Fitting a minibinder to the helices of SarZ

How does a small protein hold on to a helical surface that is part oily and part charged? On our target, the HTH-type transcriptional regulator SarZ from Helicobacter, leucines and a methionine lie among glutamates, lysines and an arginine. A binder must cover the former while accommodating the latter.

The target sequence is MIKDKHLGHQIGRVSRNFQAFFINELKAYNLSFEQGVVLLYIEEDSQIYINHIAKELDKNKATISREIQRLIAKGFASKKLAQNDKRTYIFTLTPKGKNASLLLRTKLMQLEALIHEICTQQEIDTCLDVLTRIRLMLEDALLKQSQLA

The starting three-helix binder is MTLYEELDKIFDEAEKYGAPKQFLKFKDFFVEYIEKAVKRGKLSEKEAEKLLKKMEKVFEKLKKQ

Co-folded model of the target and the binder:
């Protein structure tokens, strides 16, 4: 069997290189890749809730809460009770967090420009559609697998 | 949001909140990106001139921090 024909193997290789592309920017702020992603989801529009971030990152709420608490402890984010629901926290970026977000978003813009040098928009859109369909199929399969266990 | 507005906001945010030293290394990237955007019809030459002038002012201010 030829490894280059295995979709999962190629996804893993691309994912690792994608994360490595941001390593120097993440190091500038002593952030993990996961913390960097969570930071970007805590935009200054700032009514973001844990369950939305958890869904977007395909992780449970406890994991996301832990990463958010680490961001707060490092001074990138803050929390407050939602004005209309005192049982729900919303999160915002501090000035330090906005500074880090700017660097990471700029690096992402650079990566996207490089991708557009070698791929058409149609190829990118098709790839995103295929990856989304595979993600949803696997989420369903994994849910069914855990229910049978 | 237009590409002009997106780039203008990036430079406004850098000026308002500051930026780490690594952001300063993106100057050549922004110049190339803006110039390519003109060639691709996504920015006018007038818009690109405004962005590049703003970028220069912001980057010079950031170097002094």

All structures and outcomes here come from computation, and none from experiment. Each step swaps binder residues and is compared with the running best, which changes only when a variant improves on it.

Will Ala19→Met and Arg40→Tyr let the binder engage the target more strongly? No, about as strongly, by prediction. In the loop, methionine packs against target Asn99, Leu102 and Leu103, but neighbouring contacts fade, and helix 2 loses Arg40's salt bridge to target Glu117. Gains and losses may cancel.

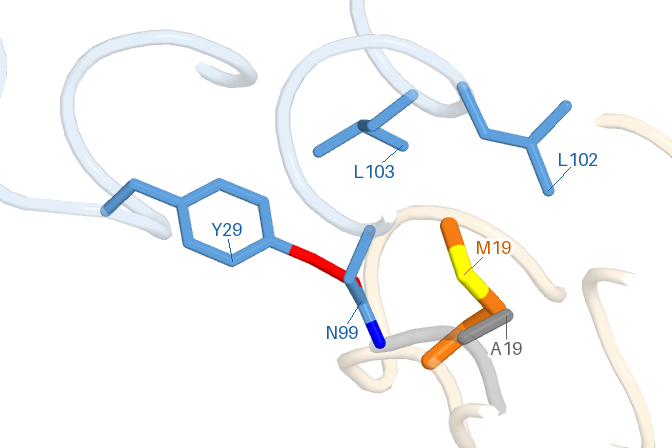
Ala19→Met near target Asn99, Leu102 and Leu103, with the old side chain gray, the new orange and target residues blue. Dashes in these pictures mark polar contacts in a single prediction; a bond that most other predictions lack is treated as absent in the text.

Do Glu13→Tyr and Ala14→Leu, in helix 1, favour or disfavour binding? They are predicted to disfavour it. Tyrosine trades a salt bridge to target Arg105 for contacts with target Lys98, Asn99 and Leu102, and leucine also meets Leu102. Binder Tyr17, Pro20 and Gln22 lose packing, so the added bulk may displace them.

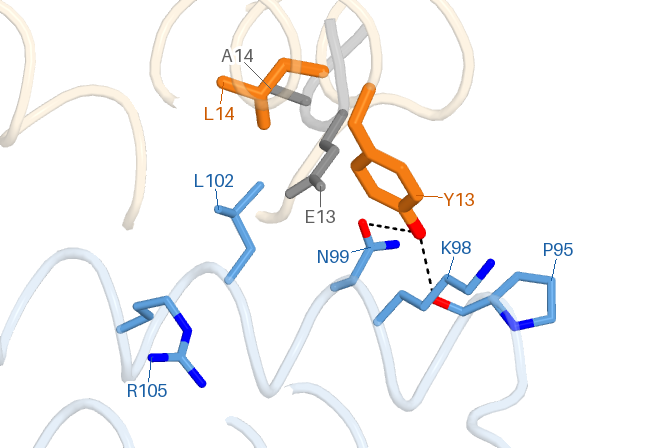
Glu13→Tyr and Ala14→Leu near target Lys98, Asn99, Leu102 and Arg105.

Are Glu6→Lys and Lys63→Glu harmful or helpful to the complex? Helpful, in the model, and this becomes the running best. In helix 1, Glu6 only grazed target Met109; lysine lies against it and pairs with target Glu112. Position 63, in helix 3, makes no lasting contact either way, so the new charge pairing is the likelier cause.

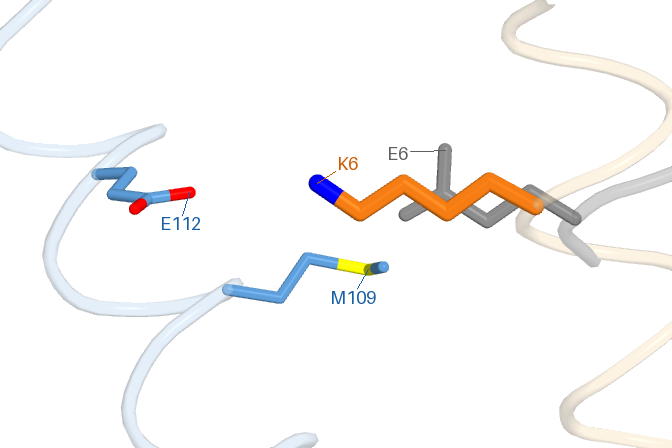
Glu6→Lys beside target Met109 and Glu112.

Do the loop swaps Gly18→Tyr and Ala19→Leu reduce affinity? Yes, they reduce predicted affinity. Position 18 keeps its backbone hydrogen bond to target Asn99, and leucine reaches target Leu102, but binder Lys6, Pro20 and Gln22 each lose a contact. Perhaps the turn needs glycine's flexibility.

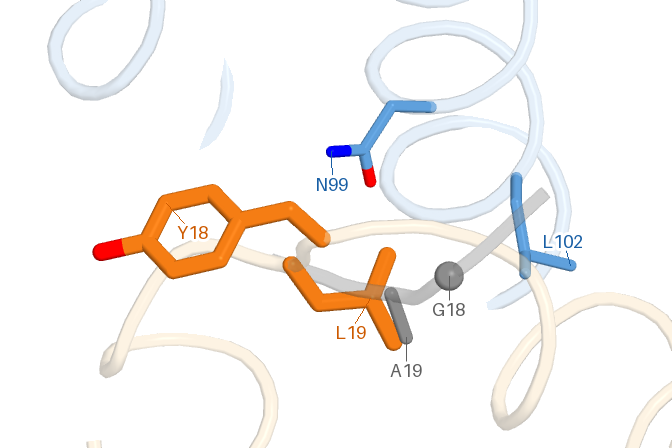
Gly18→Tyr and Ala19→Leu beside target Asn99 and Leu102.

Will Leu7→Val and Phe30→Asp strengthen the hold? No, the predicted hold is far weaker. Leu7 in helix 1 rested on target Met109, and Phe30 in helix 2 on target Thr106; both shorter replacements hardly reach. Aspartate also brings charge into a greasy patch, which is probably costly.

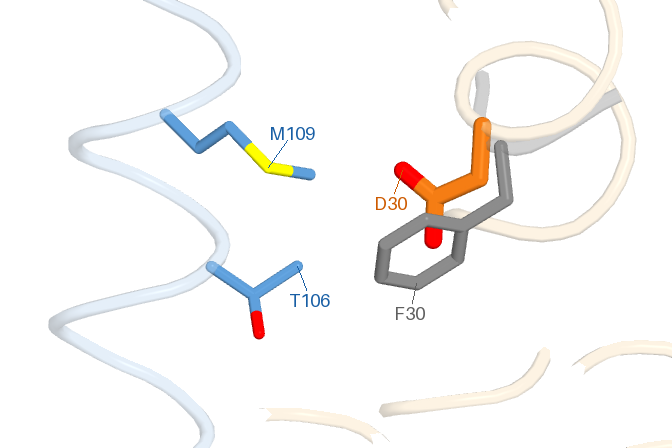
Phe30→Asp near target Thr106 and Met109.

Do Leu7→Met and Lys9→Arg, in helix 1, favour binding? They do in the prediction, and both are carried forward. Methionine preserves the packing on target Met109, though binder Lys6 loses its own. Lys9 had no steady partner, whereas arginine bridges to target Glu43, plausibly outweighing repulsion from nearby target Arg105.

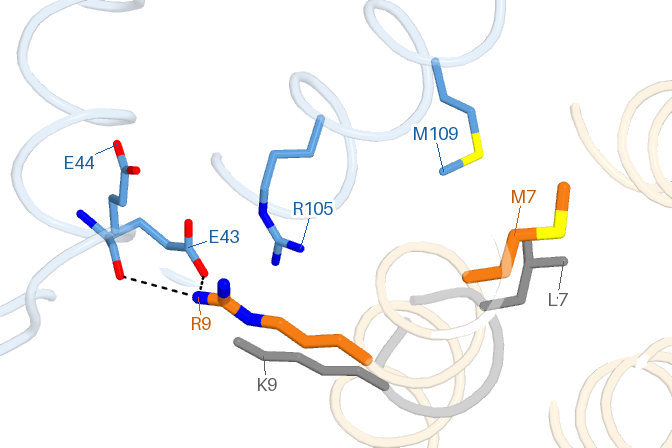
Leu7→Met and Lys9→Arg with target Glu43, Arg105 and Met109.

Are Ala14→Asn and Tyr33→Phe harmful or helpful? Very harmful, as modelled. In helix 2, phenylalanine covers target Met109 and Ala113 as tyrosine did, while position 14 still just brushes target Leu102. Binder Pro20 slips off target Asn99, but the contacts hardly explain so large a drop. Polar asparagine may be unwelcome beside leucine.

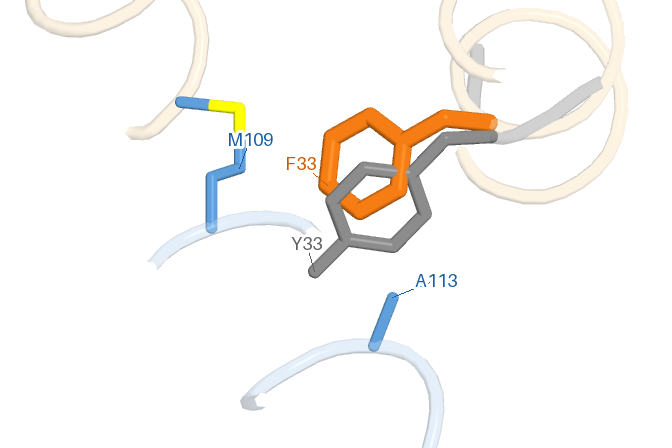
Tyr33→Phe beside target Met109 and Ala113.

Do Pro20→Lys, Gln22→Ala and Phe30→Lys reduce affinity? Yes, the expected loss is large, and the model finds no reliable placement. The loop's Pro20 sat against target Asn99 and Leu103, Gln22 in helix 2 against target Ala28 and Leu103, and Phe30 against target Thr106. With all three changed, we cannot single out one.

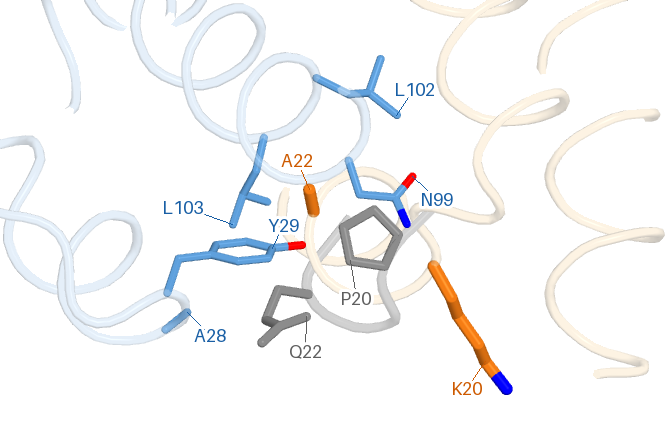
Pro20→Lys and Gln22→Ala, laid onto the earlier design's pose, near target Ala28, Asn99 and Leu103.

Will Phe26→Leu and Ser44→Thr make the binder engage more strongly? No, less strongly, the model says. The helix 2 ring spanned target Thr106 and Lys107; leucine keeps only Thr106, and salt bridges to target Glu25 and Glu117 disappear. Loop position 44 has no steady target contact, so suspicion falls on losing the ring.

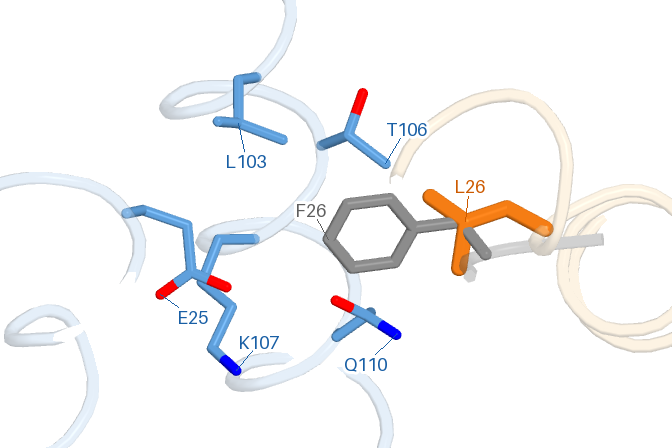
Phe26→Leu near target Thr106 and Lys107.

Do Arg9→Lys, Tyr33→Leu and Lys46→Glu favour or disfavour binding? Neither, by prediction. Lysine gives up the bridge to target Glu43 but eases away from target Arg105, perhaps an even trade. Leucine keeps target Met109 and releases Ala113, while position 46 in helix 3 stays clear. Position 33 apparently needs no ring.

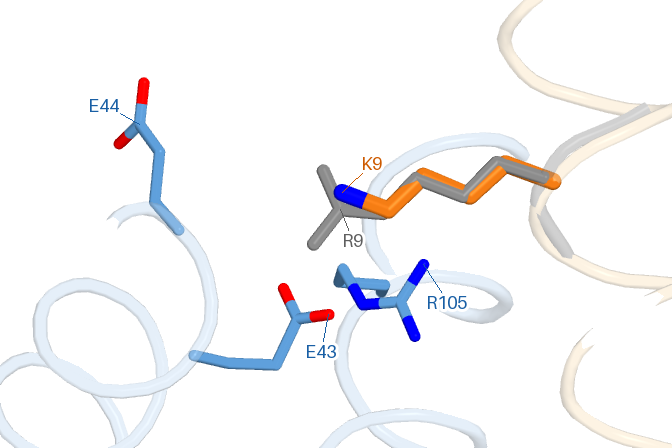
Arg9→Lys near target Glu43 and Arg105.

Are Ile10→Thr, Glu13→Arg and Tyr33→Leu harmful or helpful? The model finds them helpful, and all three join the running best. Glu13 paired with target Arg105 but sat near target Glu43; arginine turns that repulsion into a salt bridge. Thr10, in helix 1, and Leu33 touch target Met109 more lightly than their predecessors, while binder Ala14 and Phe23 settle onto target Leu102 and Leu103, respectively. Better charge matching and closer seating could both contribute.

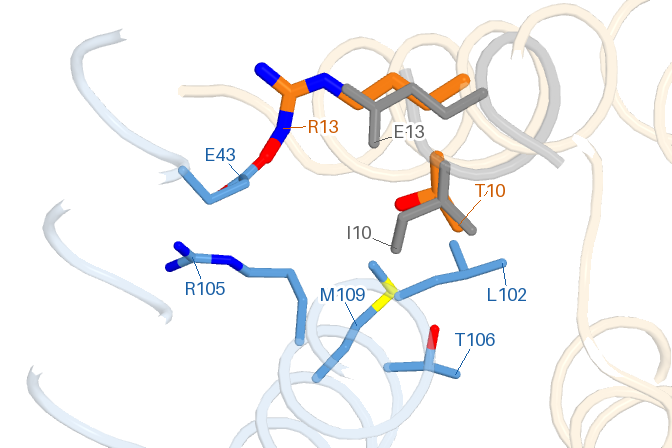
Ile10→Thr and Glu13→Arg with target Glu43, Leu102, Arg105 and Met109.

Do Gly18→Met and Phe26→Ser reduce affinity? Yes, computed affinity falls sharply. Methionine merely skims target Asn99, adding little over glycine. Serine cannot replace the ring's packing on target Thr106 and Lys107, and binder Lys25 loses target Glu25, as it did with leucine at 26. Again the ring seems important.

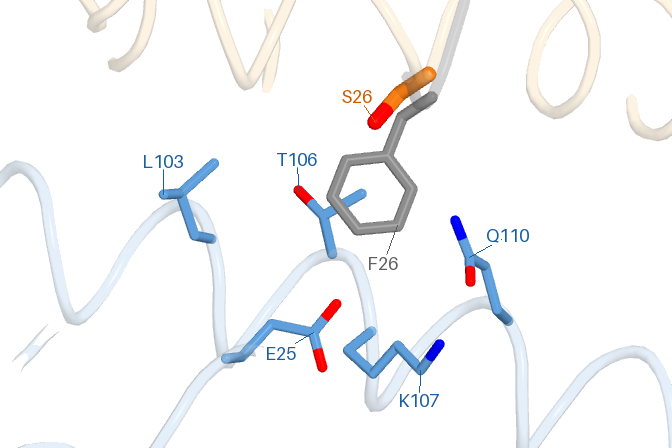
Phe26→Ser near target Glu25, Thr106 and Lys107.

Will Tyr17→Gln, Phe30→Tyr and Leu33→Met tighten binding? No, it is predicted to be much weaker. Glutamine in helix 1 still lies against target Lys98, Tyr30 adds a hydrogen bond to target Thr106, and methionine gains packing on target Met109. However, binder Lys6 loses target Glu112 and Ala14 leaves target Leu102. Burying a hydroxyl may cost more than its bond repays.

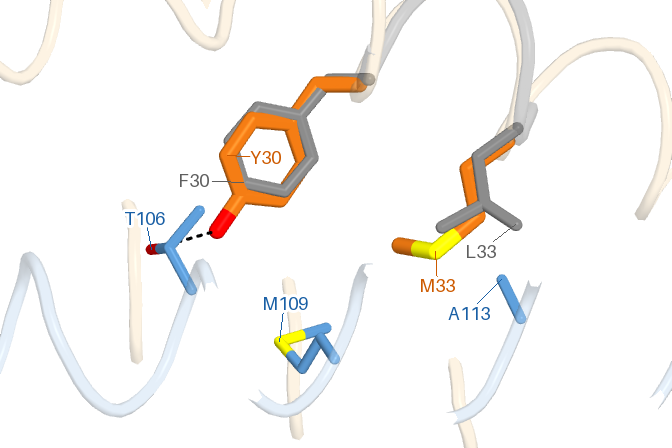
Phe30→Tyr and Leu33→Met near target Thr106 and Met109.

Do Tyr17→Phe, Phe26→Leu and Phe30→Ile favour or disfavour binding? They strongly disfavour it in the model, which settles on no dependable arrangement. The old rings lay against target Lys98, Thr106 and Lys107. Every replacement is hydrophobic, suggesting that shape matters as well as greasiness.

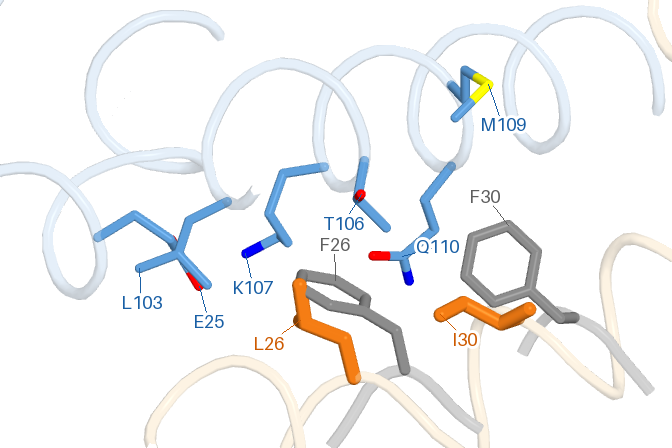
Phe26→Leu and Phe30→Ile near target Thr106, Lys107 and Met109.

Are Pro20→Asn and Phe26→Val harmful or helpful? The prediction is severe harm. Asparagine hydrogen-bonds to target Asn99 through the backbone but abandons proline's contact with target Leu103. Valine retains target Thr106 without Lys107, and binder Phe23 loses packing too. Shrinking these side chains, or relaxing the loop, may unseat their neighbours.

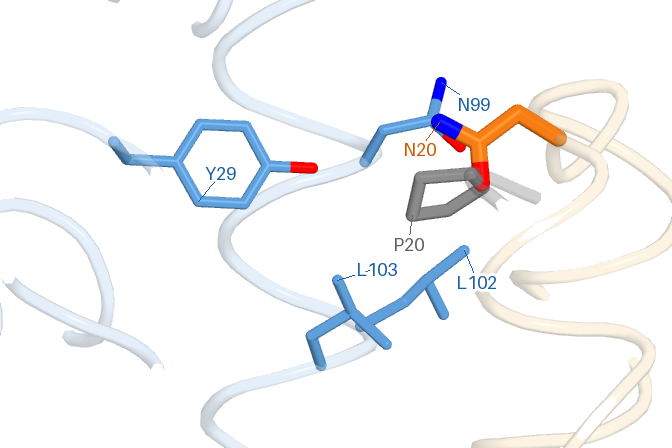
Pro20→Asn near target Asn99 and Leu103.

Do Arg13→Thr and Phe29→Tyr reduce affinity? Yes, greatly, by prediction. Threonine exchanges the bridge to target Glu43 for packing on target Lys98 and Leu102. In helix 2, Phe29 covered target Met109 and Gln110; tyrosine hydrogen-bonds to their backbone but packs only on Gln110. Either loss could be responsible.

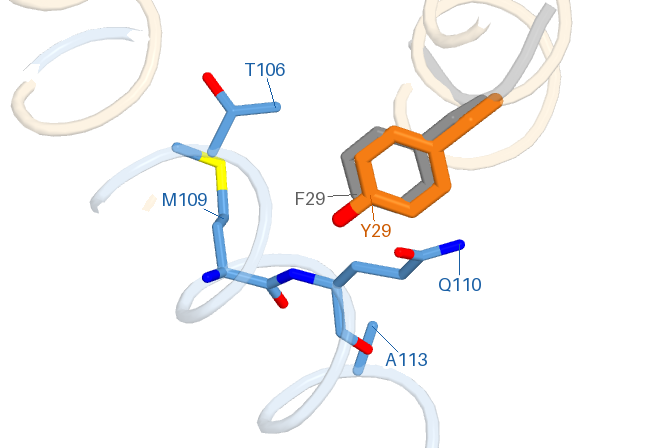
Phe29→Tyr beside target Met109 and Gln110.

Will Phe29→Tyr with Phe30→Met give stronger engagement? No, far weaker engagement is expected. Tyrosine again loses its packing on target Met109, while methionine retains phenylalanine's contact with target Thr106. Two large drops sharing Tyr29 cast suspicion on its hydroxyl, although it is never tested alone.

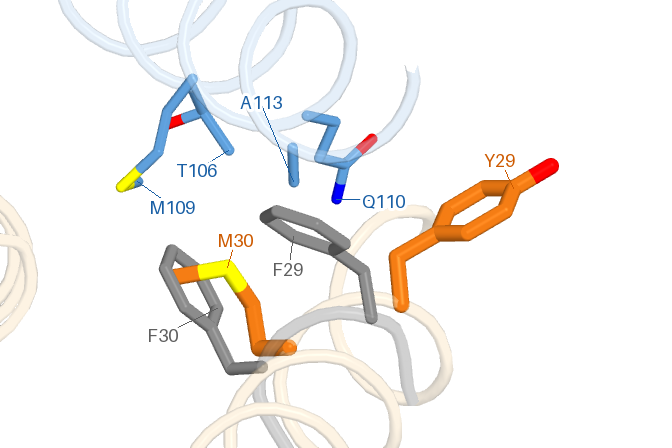
Phe29→Tyr and Phe30→Met near target Thr106, Met109 and Gln110.

The best design overall carries Glu6→Lys, Leu7→Met, Lys9→Arg, Ile10→Thr, Glu13→Arg, Tyr33→Leu and Lys63→Glu. It is predicted to bind far better than the start, with a confidently modelled interface.

Its sequence is MTLYEKMDRTFDRAEKYGAPKQFLKFKDFFVELIEKAVKRGKLSEKEAEKLLKKMEKVFEKLEKQ

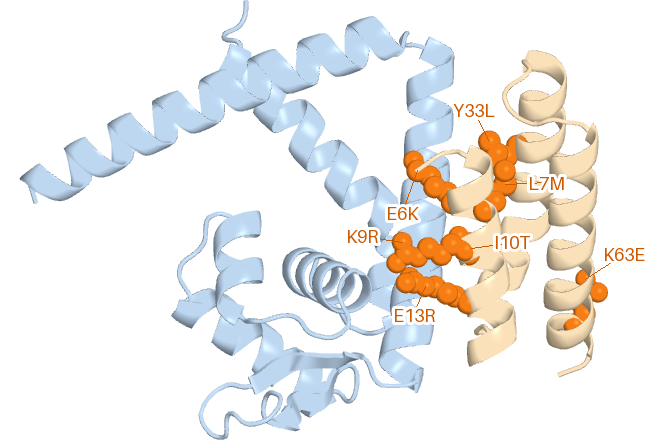
The final complex, with the target pale blue, the binder pale orange and side chains that differ from the start as orange spheres.

So what does this target want? The predictions favour binder phenylalanines at 23, 26, 29 and 30, covering the target helix from Leu102 to Gln110. Beside them, binder Ala14 fits against target Leu102, Tyr17 against Lys98, and Pro20 and Gln22 against Leu103. Around this core they favour positive charges: binder Lys6 for target Glu112, Arg9 and Arg13 for Glu43, Lys25 for Glu25, and Lys36 and Arg40 for Glu117.

Binder positions 10 and 33 tolerate smaller side chains. The predictions discourage shrinking the central rings, giving them hydroxyls or replacing them with charges, as well as enlarging Ala14 or Gly18 or removing Pro20. Since the swaps come in groups, these preferences remain inferences.